Side-chain swaps in a minibinder against a bacterial pyridoxamine 5'-phosphate oxidase N-terminal domain-containing protein

The site on this bacterial pyridoxamine 5'-phosphate oxidase N-terminal domain-containing protein posed a mixed chemical problem. Aromatic and aliphatic side chains lay among acidic and basic ones, so a binder had to cover greasy surface without burying unpaired charges.

Target sequence: MLDLKSDFGQRVDRRLAEERIIWLTTAGSDGTPQPRPVWFLWDGDSFLIYSRPDTAKLRHIAGNPRVALNLDGDGLGGDIVVFIGEAELLADGPKADQIEAYVNKYVKGFERINMSAAQFAEVYSQAIRVRPVQLRGH

Starting binder, 88 residues: MTLDELFERFLAVINRVIQTAGREGNVERAEALQRQAEGLLAQIDALFRRLARAGEPVDFQMVDKSFDYKERVRRFVREFREAQEAAQ

Co-folded model of the target and the binder:
Amino acid sequence: MLDLKSDFGQRVDRRLAEERIIWLTTAGSDGTPQPRPVWFLWDGDSFLIYSRPDTAKLRHIAGNPRVALNLDGDGLGGDIVVFIGEAELLADGPKADQIEAYVNKYVKGFERINMSAAQFAEVYSQAIRVRPVQLRGH
Amino acid sequence: MTLDELFERFLAVINRVIQTAGREGNVERAEALQRQAEGLLAQIDALFRRLARAGEPVDFQMVDKSFDYKERVRRFVREFREAQEAAQ
């Protein structure tokens, strides 16, 4: 169980509420780690991420559910936040536009990509849940 | 130039801004590099919009991340400028 009550854990919890992008690293059959930025919603227990169907990250997760998530550091080697976790592809997961907290978090993001929340949910239809098992950083 | 190549160049300049202000203490040069990064971001945004209009599959998360980096760097450089002015 992650310690989110420490000073570090409380900073992490705040950053997850405020920051819009986290780096998700998956690995394919050859074991090569592949990071990319994703939108996410943190609910205090797990991450909810939406993807287009038929992407490499989904194939990676289907073959290997072990993933890493990291926030950006400060550029000088500080503010390190790394999660090790397990990803699950939700067969009957909620659509992005059904989650009010997700829609509210990404109001400006939807505007930037010229999609409504409903259009986004139709295109990014695969929900991914990542349940962290380890948190590292300082 | 591809979107990926523009993103690489943008990130390189962002890293130089941080090092120039944070480690070298040269706020004026960091501000000049920040303007260069903003120019690259404008090119990224323009290419993204052209590709999206043409129906090309485009990874919007990298574009959105670039705008996030721009804002983080702007706050970073401003803090160093303010600290320098307070010390005069």
């Amino acid at each position: 169980m992650l310690d989110l009550k420490s000073d570090f854990g409380q900073r992490v919890d705040r950053r997850l509420a405020e920051e819009r992008i986290i780096w998700l690293t998956t690995a394919g059959s050859d074991g090569t780690p592949q990071p990319r930025p994703v939108w996410f919603l943190w609910d205090g227990d797990s991450f909810l991420i939406y993807s287009r169907p038929d992407t490499a990250k989904l194939r990676h997760i289907a073959g290997n559910p072990r993933v890493a998530l990291n926030l950006d550091g400060d550029g000088l080697g500080g503010d390190i936040v790394v999660f090790i976790g397990e990803a699950e592809l939700l067969a009957d997961g909620p659509k992005a536009d059904q989650i009010e907290a997700y829609v509210n978090k990404y109001v400006k993001g939807f505007e930037r990509i010229n999609m409504s929340a409903a259009q986004f949910a139709e295109v990014y239809s695969q929900a991914i849940r990542v349940r962290p098992v380890q948190l590292r950083g300082h | 130039m591809t979107l990926d190549e523009l993103f690489e160049r943008f990130l390189a300049v962002i890293n130089r801004v941080i090092q120039t202000a944070g480690r070298e203490g040269n706020v004026e040069r960091a501000e000049a590099l920040q303007r260069q990064a903003e120019g690259l971001l404008a090119q990224i945004d323009a290419l993204f919009r052209r590709l999206a209009r043409a129906g090309e599959p485009v990874d919007f998360q990298m574009v959105d991340k670039s705008f996030d980096y721009k804002e983080r760097v702007r706050r970073f450089v401003r803090e160093f400028r303010e600290a320098q002015e307070a010390a005069q």

All structures and changes in binding described here were computed, and none was measured.

Helix 3 supplied most of the starting interface. Its Phe60 lay against target Trp39, Ile113, Phe120 and Tyr124, its Asp64 paired with target Arg20 and Arg112, and its Lys65 paired with target Asp72. Helix 1 met the target loop at Gly75 and Leu76, and helix 2 touched target Ile113. Each mutant was made from the current lead, initially the starting binder. Residues below are the binder's unless labelled as the target's.

1. Val58Leu/Phe60Gln/Asp64Asn/Phe76Asp was predicted to bind far more loosely than the current lead. No reliable pose emerged. The swaps removed the ring of Phe60 from its hydrophobic patch, neutralized Asp64, and put a carboxylate where Phe76 had met target Leu76. Val58 had only grazed target Tyr124. Lost hydrophobic contact may have contributed, but the effects could not be separated.

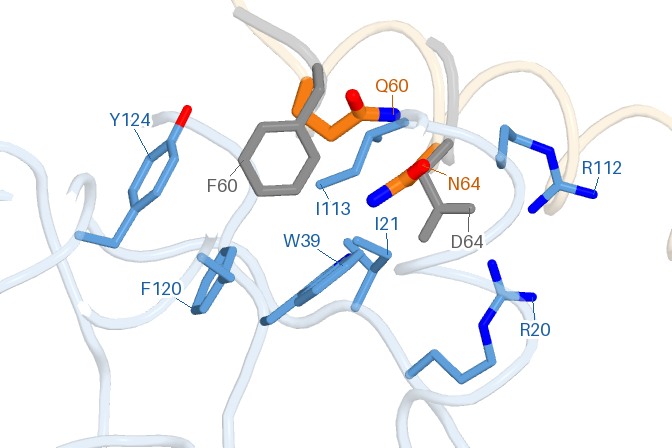
Asp64Asn and Phe60Gln are laid onto the earlier pose near target Arg20, Trp39, Arg112 and Phe120, with old side chains gray, new ones orange and target residues blue. Throughout, dashed lines are the polar contacts of just the one model drawn; the text follows the consensus of the predictions, so the two can differ.

2. Once Arg23Glu/Met62Arg was introduced, modelled binding became far weaker. Arg23 in helix 1 had rested on target Leu76, and Met62 in helix 3 on target Pro37. The mutant could not be placed with confidence. A charged group may have suited the nonpolar proline poorly, although the charge reversal at position 23 could also have been responsible.

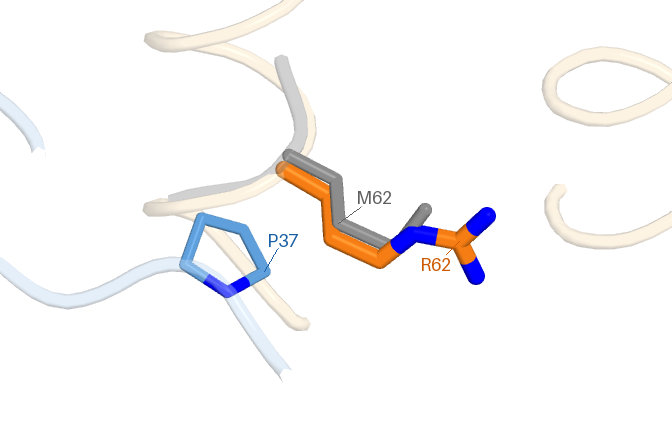
Met62Arg is shown beside target Pro37.

3. Incorporating Asp64Asn/Arg72Asn sharply reduced predicted affinity. Besides its salt bridges, Asp64 had hydrogen-bonded to target Trp39. Arg72, further along helix 3, had paired with target Glu19 and bonded to the backbone of target Gly73, while lying near the like charge of target Arg15. Neutral amides cannot form salt bridges, but without a dependable pose it was unclear which loss mattered.

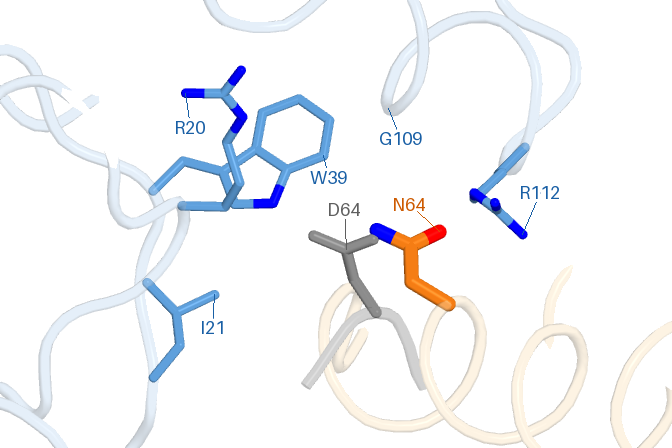
Asp64Asn is shown among target Arg20, Trp39 and Arg112.

4. Met62Trp/Phe76Pro came out far looser than the current lead in the prediction. A bulky indole replaced the flexible chain on target Pro37, and proline replaced the ring on target Leu76. Proline lacks the backbone hydrogen-bond donor that a helix uses, so helix 3 may have been disturbed. No trustworthy complex was available to check this.

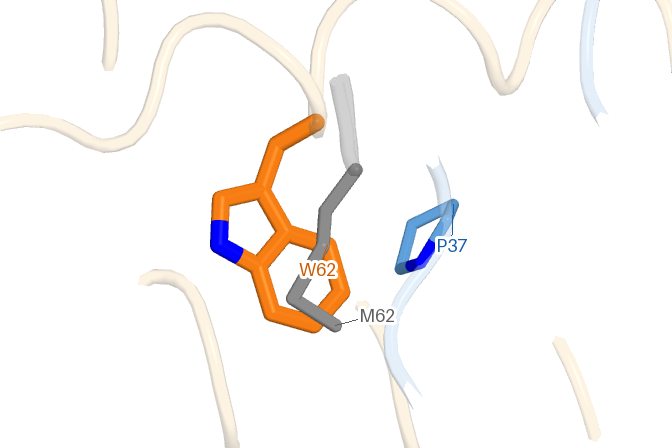
Met62Trp is overlaid on the earlier pose beside target Pro37.

5. With Phe60Tyr/Phe67Val/Asp68Asn/Arg72Gln in place, the binder was expected to hold the target far more weakly. Its placement was unresolved. Neutralizing Asp68 might have eased repulsion from target Asp72. However, the mutant also brought a hydroxyl to the hydrophobic contact at position 60, lost the Phe67 ring that lay on target Arg112, and gave up the charge of Arg72.

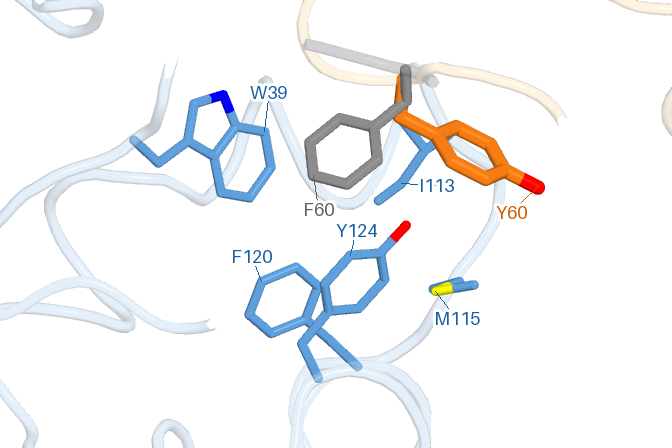
Phe60Tyr is laid onto the earlier pose among target Trp39, Ile113, Met115, Phe120 and Tyr124.

6. Introducing Phe60Tyr/Lys65Tyr/Tyr69Leu/Arg72Glu greatly lowered computed affinity. Lys65 and Tyr69 had both made polar contacts with target Asp72, and Arg72 had paired with target Glu19. An acid at position 72 was plausibly repelled by this acidic region, though four swaps and no credible pose left the cause open. The starting binder remained the current lead.

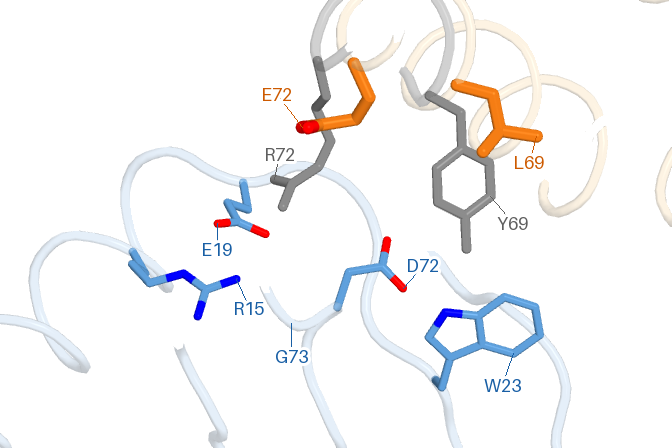
Arg72Glu and Tyr69Leu are superimposed on the earlier pose near target Arg15, Glu19 and Asp72.

7. Asn26Asp/Lys65Tyr was predicted to bind far more tightly and became the current lead. Tyr65 kept the lysine's contacts with target Ile21 and Trp23, added packing against target Pro37 and Asp72, and replaced the salt bridge to that aspartate with a hydrogen bond. Arg72 switched its pairing from target Glu19 to target Asp72, and the like-charge contacts of Asp68 and Arg72 disappeared. Loop residue 26 made no lasting target contact in either form. A ring with a polar tip seemed well suited to this mixed surface, although the tyrosine was not tested alone.

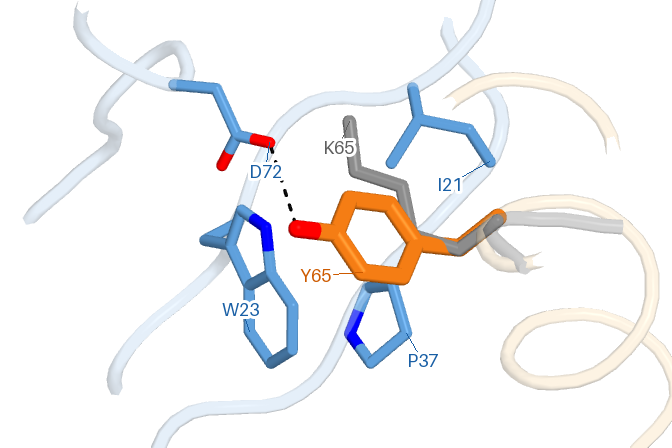
Lys65Tyr is shown with target Ile21, Trp23, Pro37 and Asp72.

8. After Asp68Pro/Arg72Met, modelled binding was far looser, and no convincing pose was found. Asp68 had only brushed target Arg20, but a proline there could have distorted helix 3. Methionine also could not maintain the salt bridge from position 72 to target Asp72.

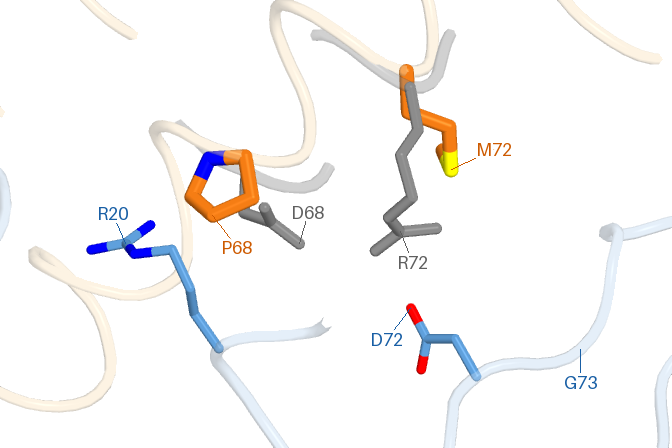
Arg72Met and Asp68Pro are laid onto the earlier pose near target Arg20, Asp72 and Gly73.

9. Incorporating Gln61Ile/Asp68Glu raised predicted affinity, and both swaps were carried forward. Gln61 had packed only against target Pro37, whereas isoleucine also reached target Val38, Trp39, Phe120 and Tyr124. Neighbouring Phe60 left target Trp39 and Phe120 and picked up target Met115. Glu68, one methylene longer than aspartate, lay against target Arg20 and formed a salt bridge with it. The gain could have come from the wider packing, the ion pair or both.

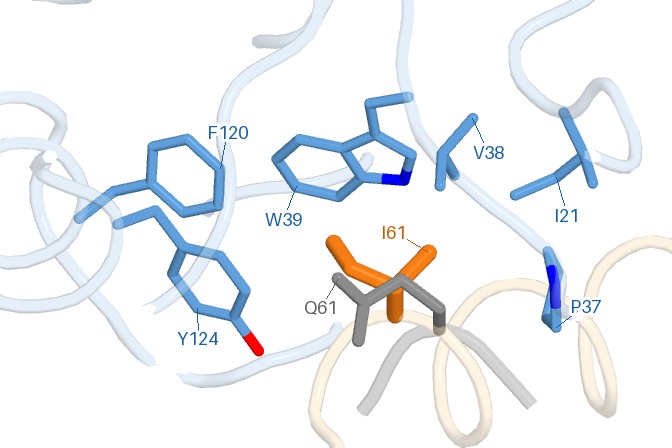
Gln61Ile is shown among target Pro37, Val38, Trp39, Phe120 and Tyr124.

10. Ile18Val/Ile61Gln was computed to bind more loosely than the current lead. Val18 in helix 1 preserved the contacts with target Gly75 and Leu76. Gln61 kept only target Pro37 and Val38, while Phe60 traded target Met115 for its former partners and Glu68 gained a hydrogen bond to the backbone of target Arg20. With phenylalanine still at position 60, reduced packing at 61 seemed the likelier cause.

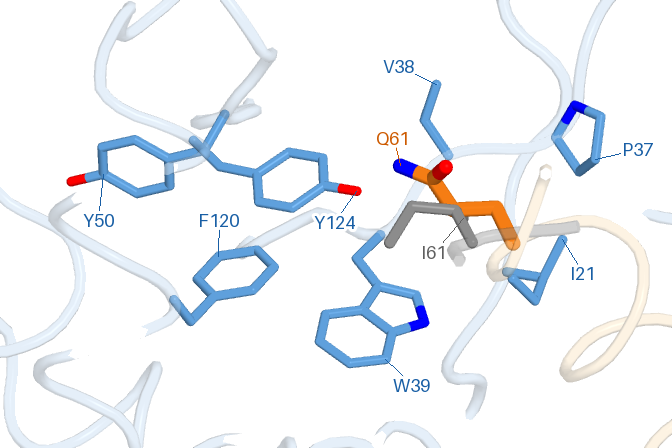
Ile61Gln is shown with target Pro37, Val38, Trp39, Phe120 and Tyr124.

11. Once Ile61Lys/Asp64Leu was made, the binder was expected to bind far more weakly, and its pose became uncertain. Lysine brought a charge to a position surrounded by hydrophobic target residues, where shedding water was probably costly. Leucine could not reproduce the bonds from Asp64 to target Arg20 and Trp39.

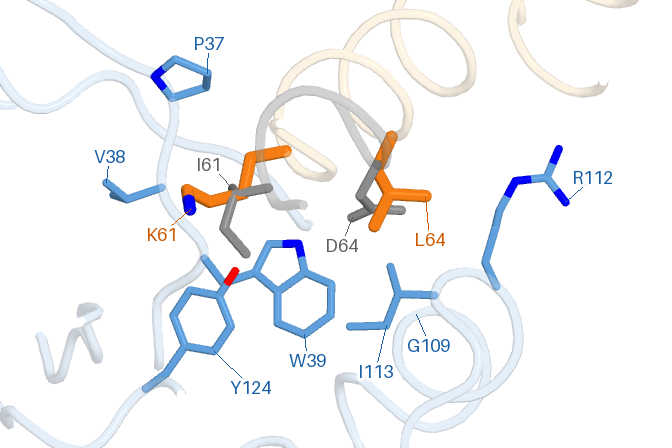
Ile61Lys and Asp64Leu are shown near target Pro37, Trp39, Arg112 and Tyr124.

12. Adding Phe48Trp/Arg49Met/Glu68Lys/Arg72Glu cut predicted affinity severely. In helix 2, Trp48 retained target Ile113 and added target Asn114, while Met49 lost the arginine's marginal contacts. Lys68 left target Arg20 to lie on target Ile21 and pair with target Asp72. Glu72 faced that same aspartate with a like charge. Losing two salt bridges and adding repulsion probably outweighed the new pairing.

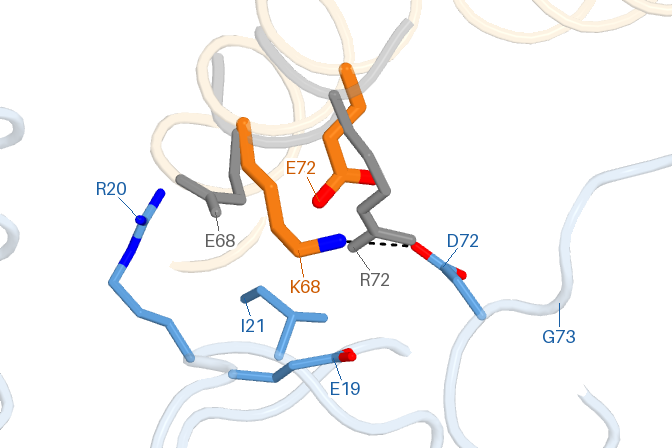
Glu68Lys and Arg72Glu are shown with target Glu19, Arg20, Ile21 and Asp72.

13. Ile18Val/Phe60Leu/Ile61Gln/Tyr69Lys was predicted to bind more tightly and became the current lead. Leu60 kept the packing on target Ile113, Met115 and Tyr124, and its backbone hydrogen-bonded to that tyrosine. Gln61 now bonded to the backbone of target Trp39 and Tyr50. Lys69 formed a salt bridge with target Asp72, which Tyr69 had scarcely reached, while Arg72 stopped packing there. In helix 1, the contacts of position 18 were unchanged, but Asp4 gained target Arg36 and Phe7 gained target Trp23 and Pro37. Mutant 10 had carried Val18 and Gln61 alone, so the difference lay with Leu60 and Lys69 as a pair. The smaller leucine may have let the glutamine reach its backbone partners.

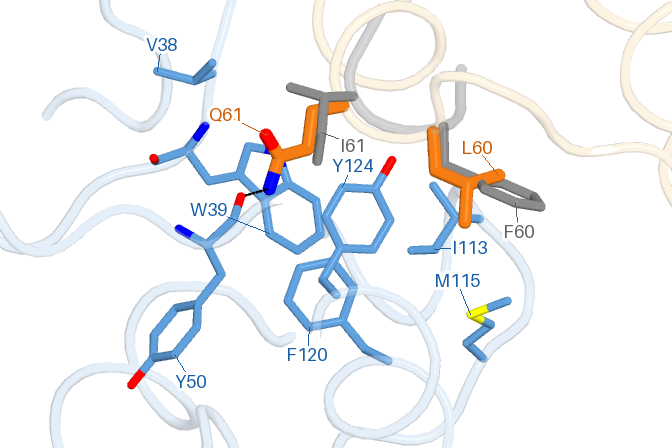
Ile61Gln and Phe60Leu are shown among target Trp39, Tyr50, Ile113, Met115 and Tyr124.

14. With Asp64Tyr/Glu68Leu in place, modelled binding was about as before, and the current lead was kept. Both salt bridges to target Arg20 disappeared, although Leu68 still lay against it. Tyr64 spread over target Trp39, Lys108, Gly109 and Arg112, Asp45 paired with target Arg112, and Gln61 reached target Phe120. These gains apparently offset the lost polar bonds, so neither acid was indispensable here.

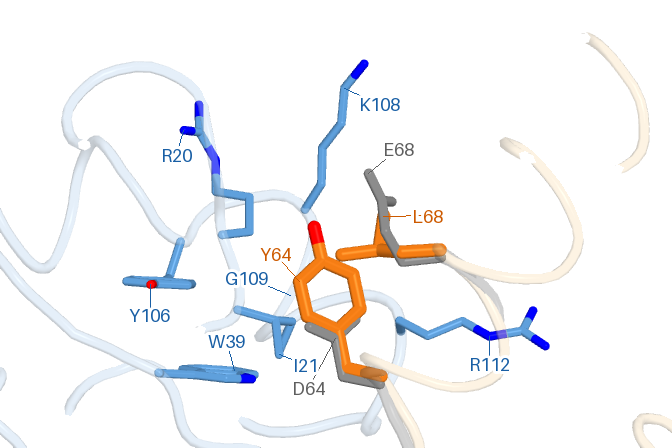
Asp64Tyr and Glu68Leu are shown near target Arg20, Trp39, Lys108 and Arg112.

15. Incorporating Leu11Tyr/Val58Ile greatly reduced computed affinity. Leu11 in helix 1 had rested on target Trp23, whereas tyrosine found no stable contact. Asp4 and Phe7 also lost their partners, although Gln61 and Asp64 added contacts. Loop residue 58 stayed at the fringe, near target Arg52. The larger side chain at position 11 may have pushed the start of helix 1 off the target.

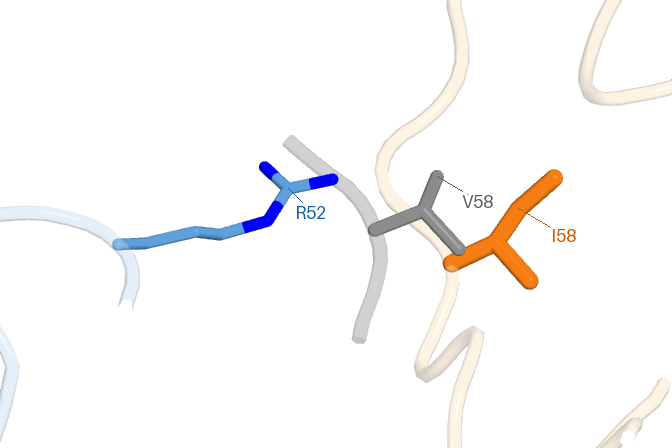
Val58Ile is shown beside target Arg52.

16. Val18Gln/Asp64Phe/Tyr65Ala/Phe67Asp was predicted to bind far more loosely than the current lead. Ala65 lost the tyrosine's contacts with target Trp23 and Asp72, and Gln18 exchanged packing on target Leu76 for a bond to the backbone of target Asp74. Asp4, Leu11 and Phe48 also lost contacts. Phe64 packed broadly around target Trp39 and Asp67 paired with target Arg112, evidently without compensating. Removing the ring at position 65 was a plausible contributor.

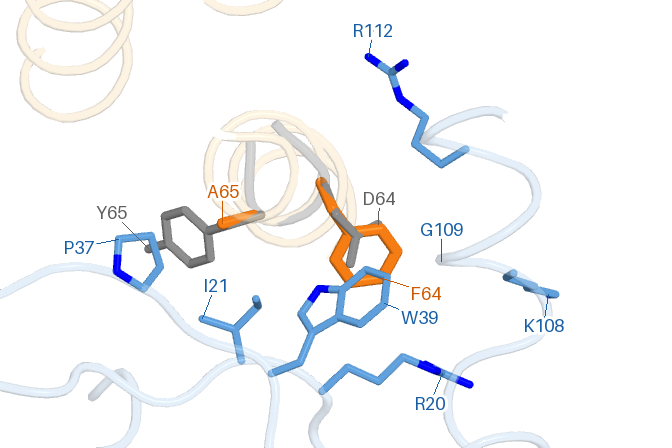
Asp64Phe and Tyr65Ala are shown among target Arg20, Ile21, Pro37, Trp39 and Arg112.

The best design overall was mutant 13, predicted to bind far more tightly than the start. It carried Ile18Val/Asn26Asp/Phe60Leu/Lys65Tyr/Asp68Glu/Tyr69Lys, with position 61 back at its original glutamine.

Final sequence: MTLDELFERFLAVINRVVQTAGREGDVERAEALQRQAEGLLAQIDALFRRLARAGEPVDLQMVDYSFEKKERVRRFVREFREAQEAAQ

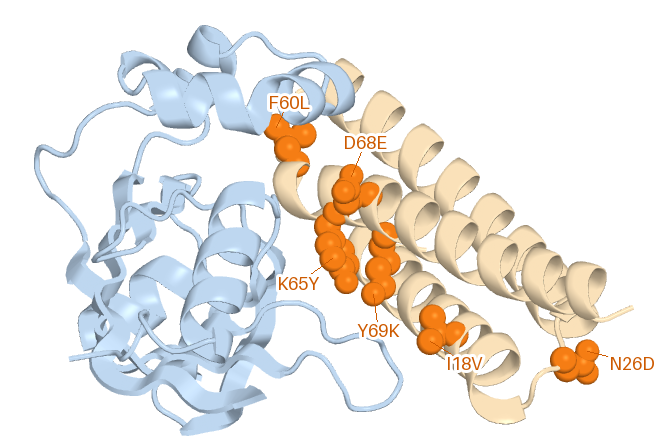
The final complex is shown with the target pale blue, the binder pale orange and side chains that differ from the start as orange spheres.

The predictions favored an interface carried by helix 3, with tyrosine at position 65 covering target Ile21, Trp23 and Pro37 while bonding to target Asp72. Position 60 suited a hydrophobic side chain against target Ile113, Met115 and Tyr124. Position 61 depended on context: isoleucine was preferred beside Phe60, while glutamine bonded to the target backbone once Leu60 and Lys69 were present. Met62 and Phe67 supplied further packing. The favored charges complemented the target, with bases at 69 and 72 near target Asp72 and acids at 64 and 68 near target Arg20, although tyrosine and leucine together replaced those acids about equally well. Helix 1 contributed nonpolar side chains at 7 and 11 on target Trp23 and at 18 on target Leu76.

The predictions disfavored mutants with proline in helix 3, a positive charge at 61 or 62, a polar group at 60, tyrosine at 11, alanine at 65, or a replacement for Arg72. Each of those swaps came with others, so they stand as cautions rather than isolated effects.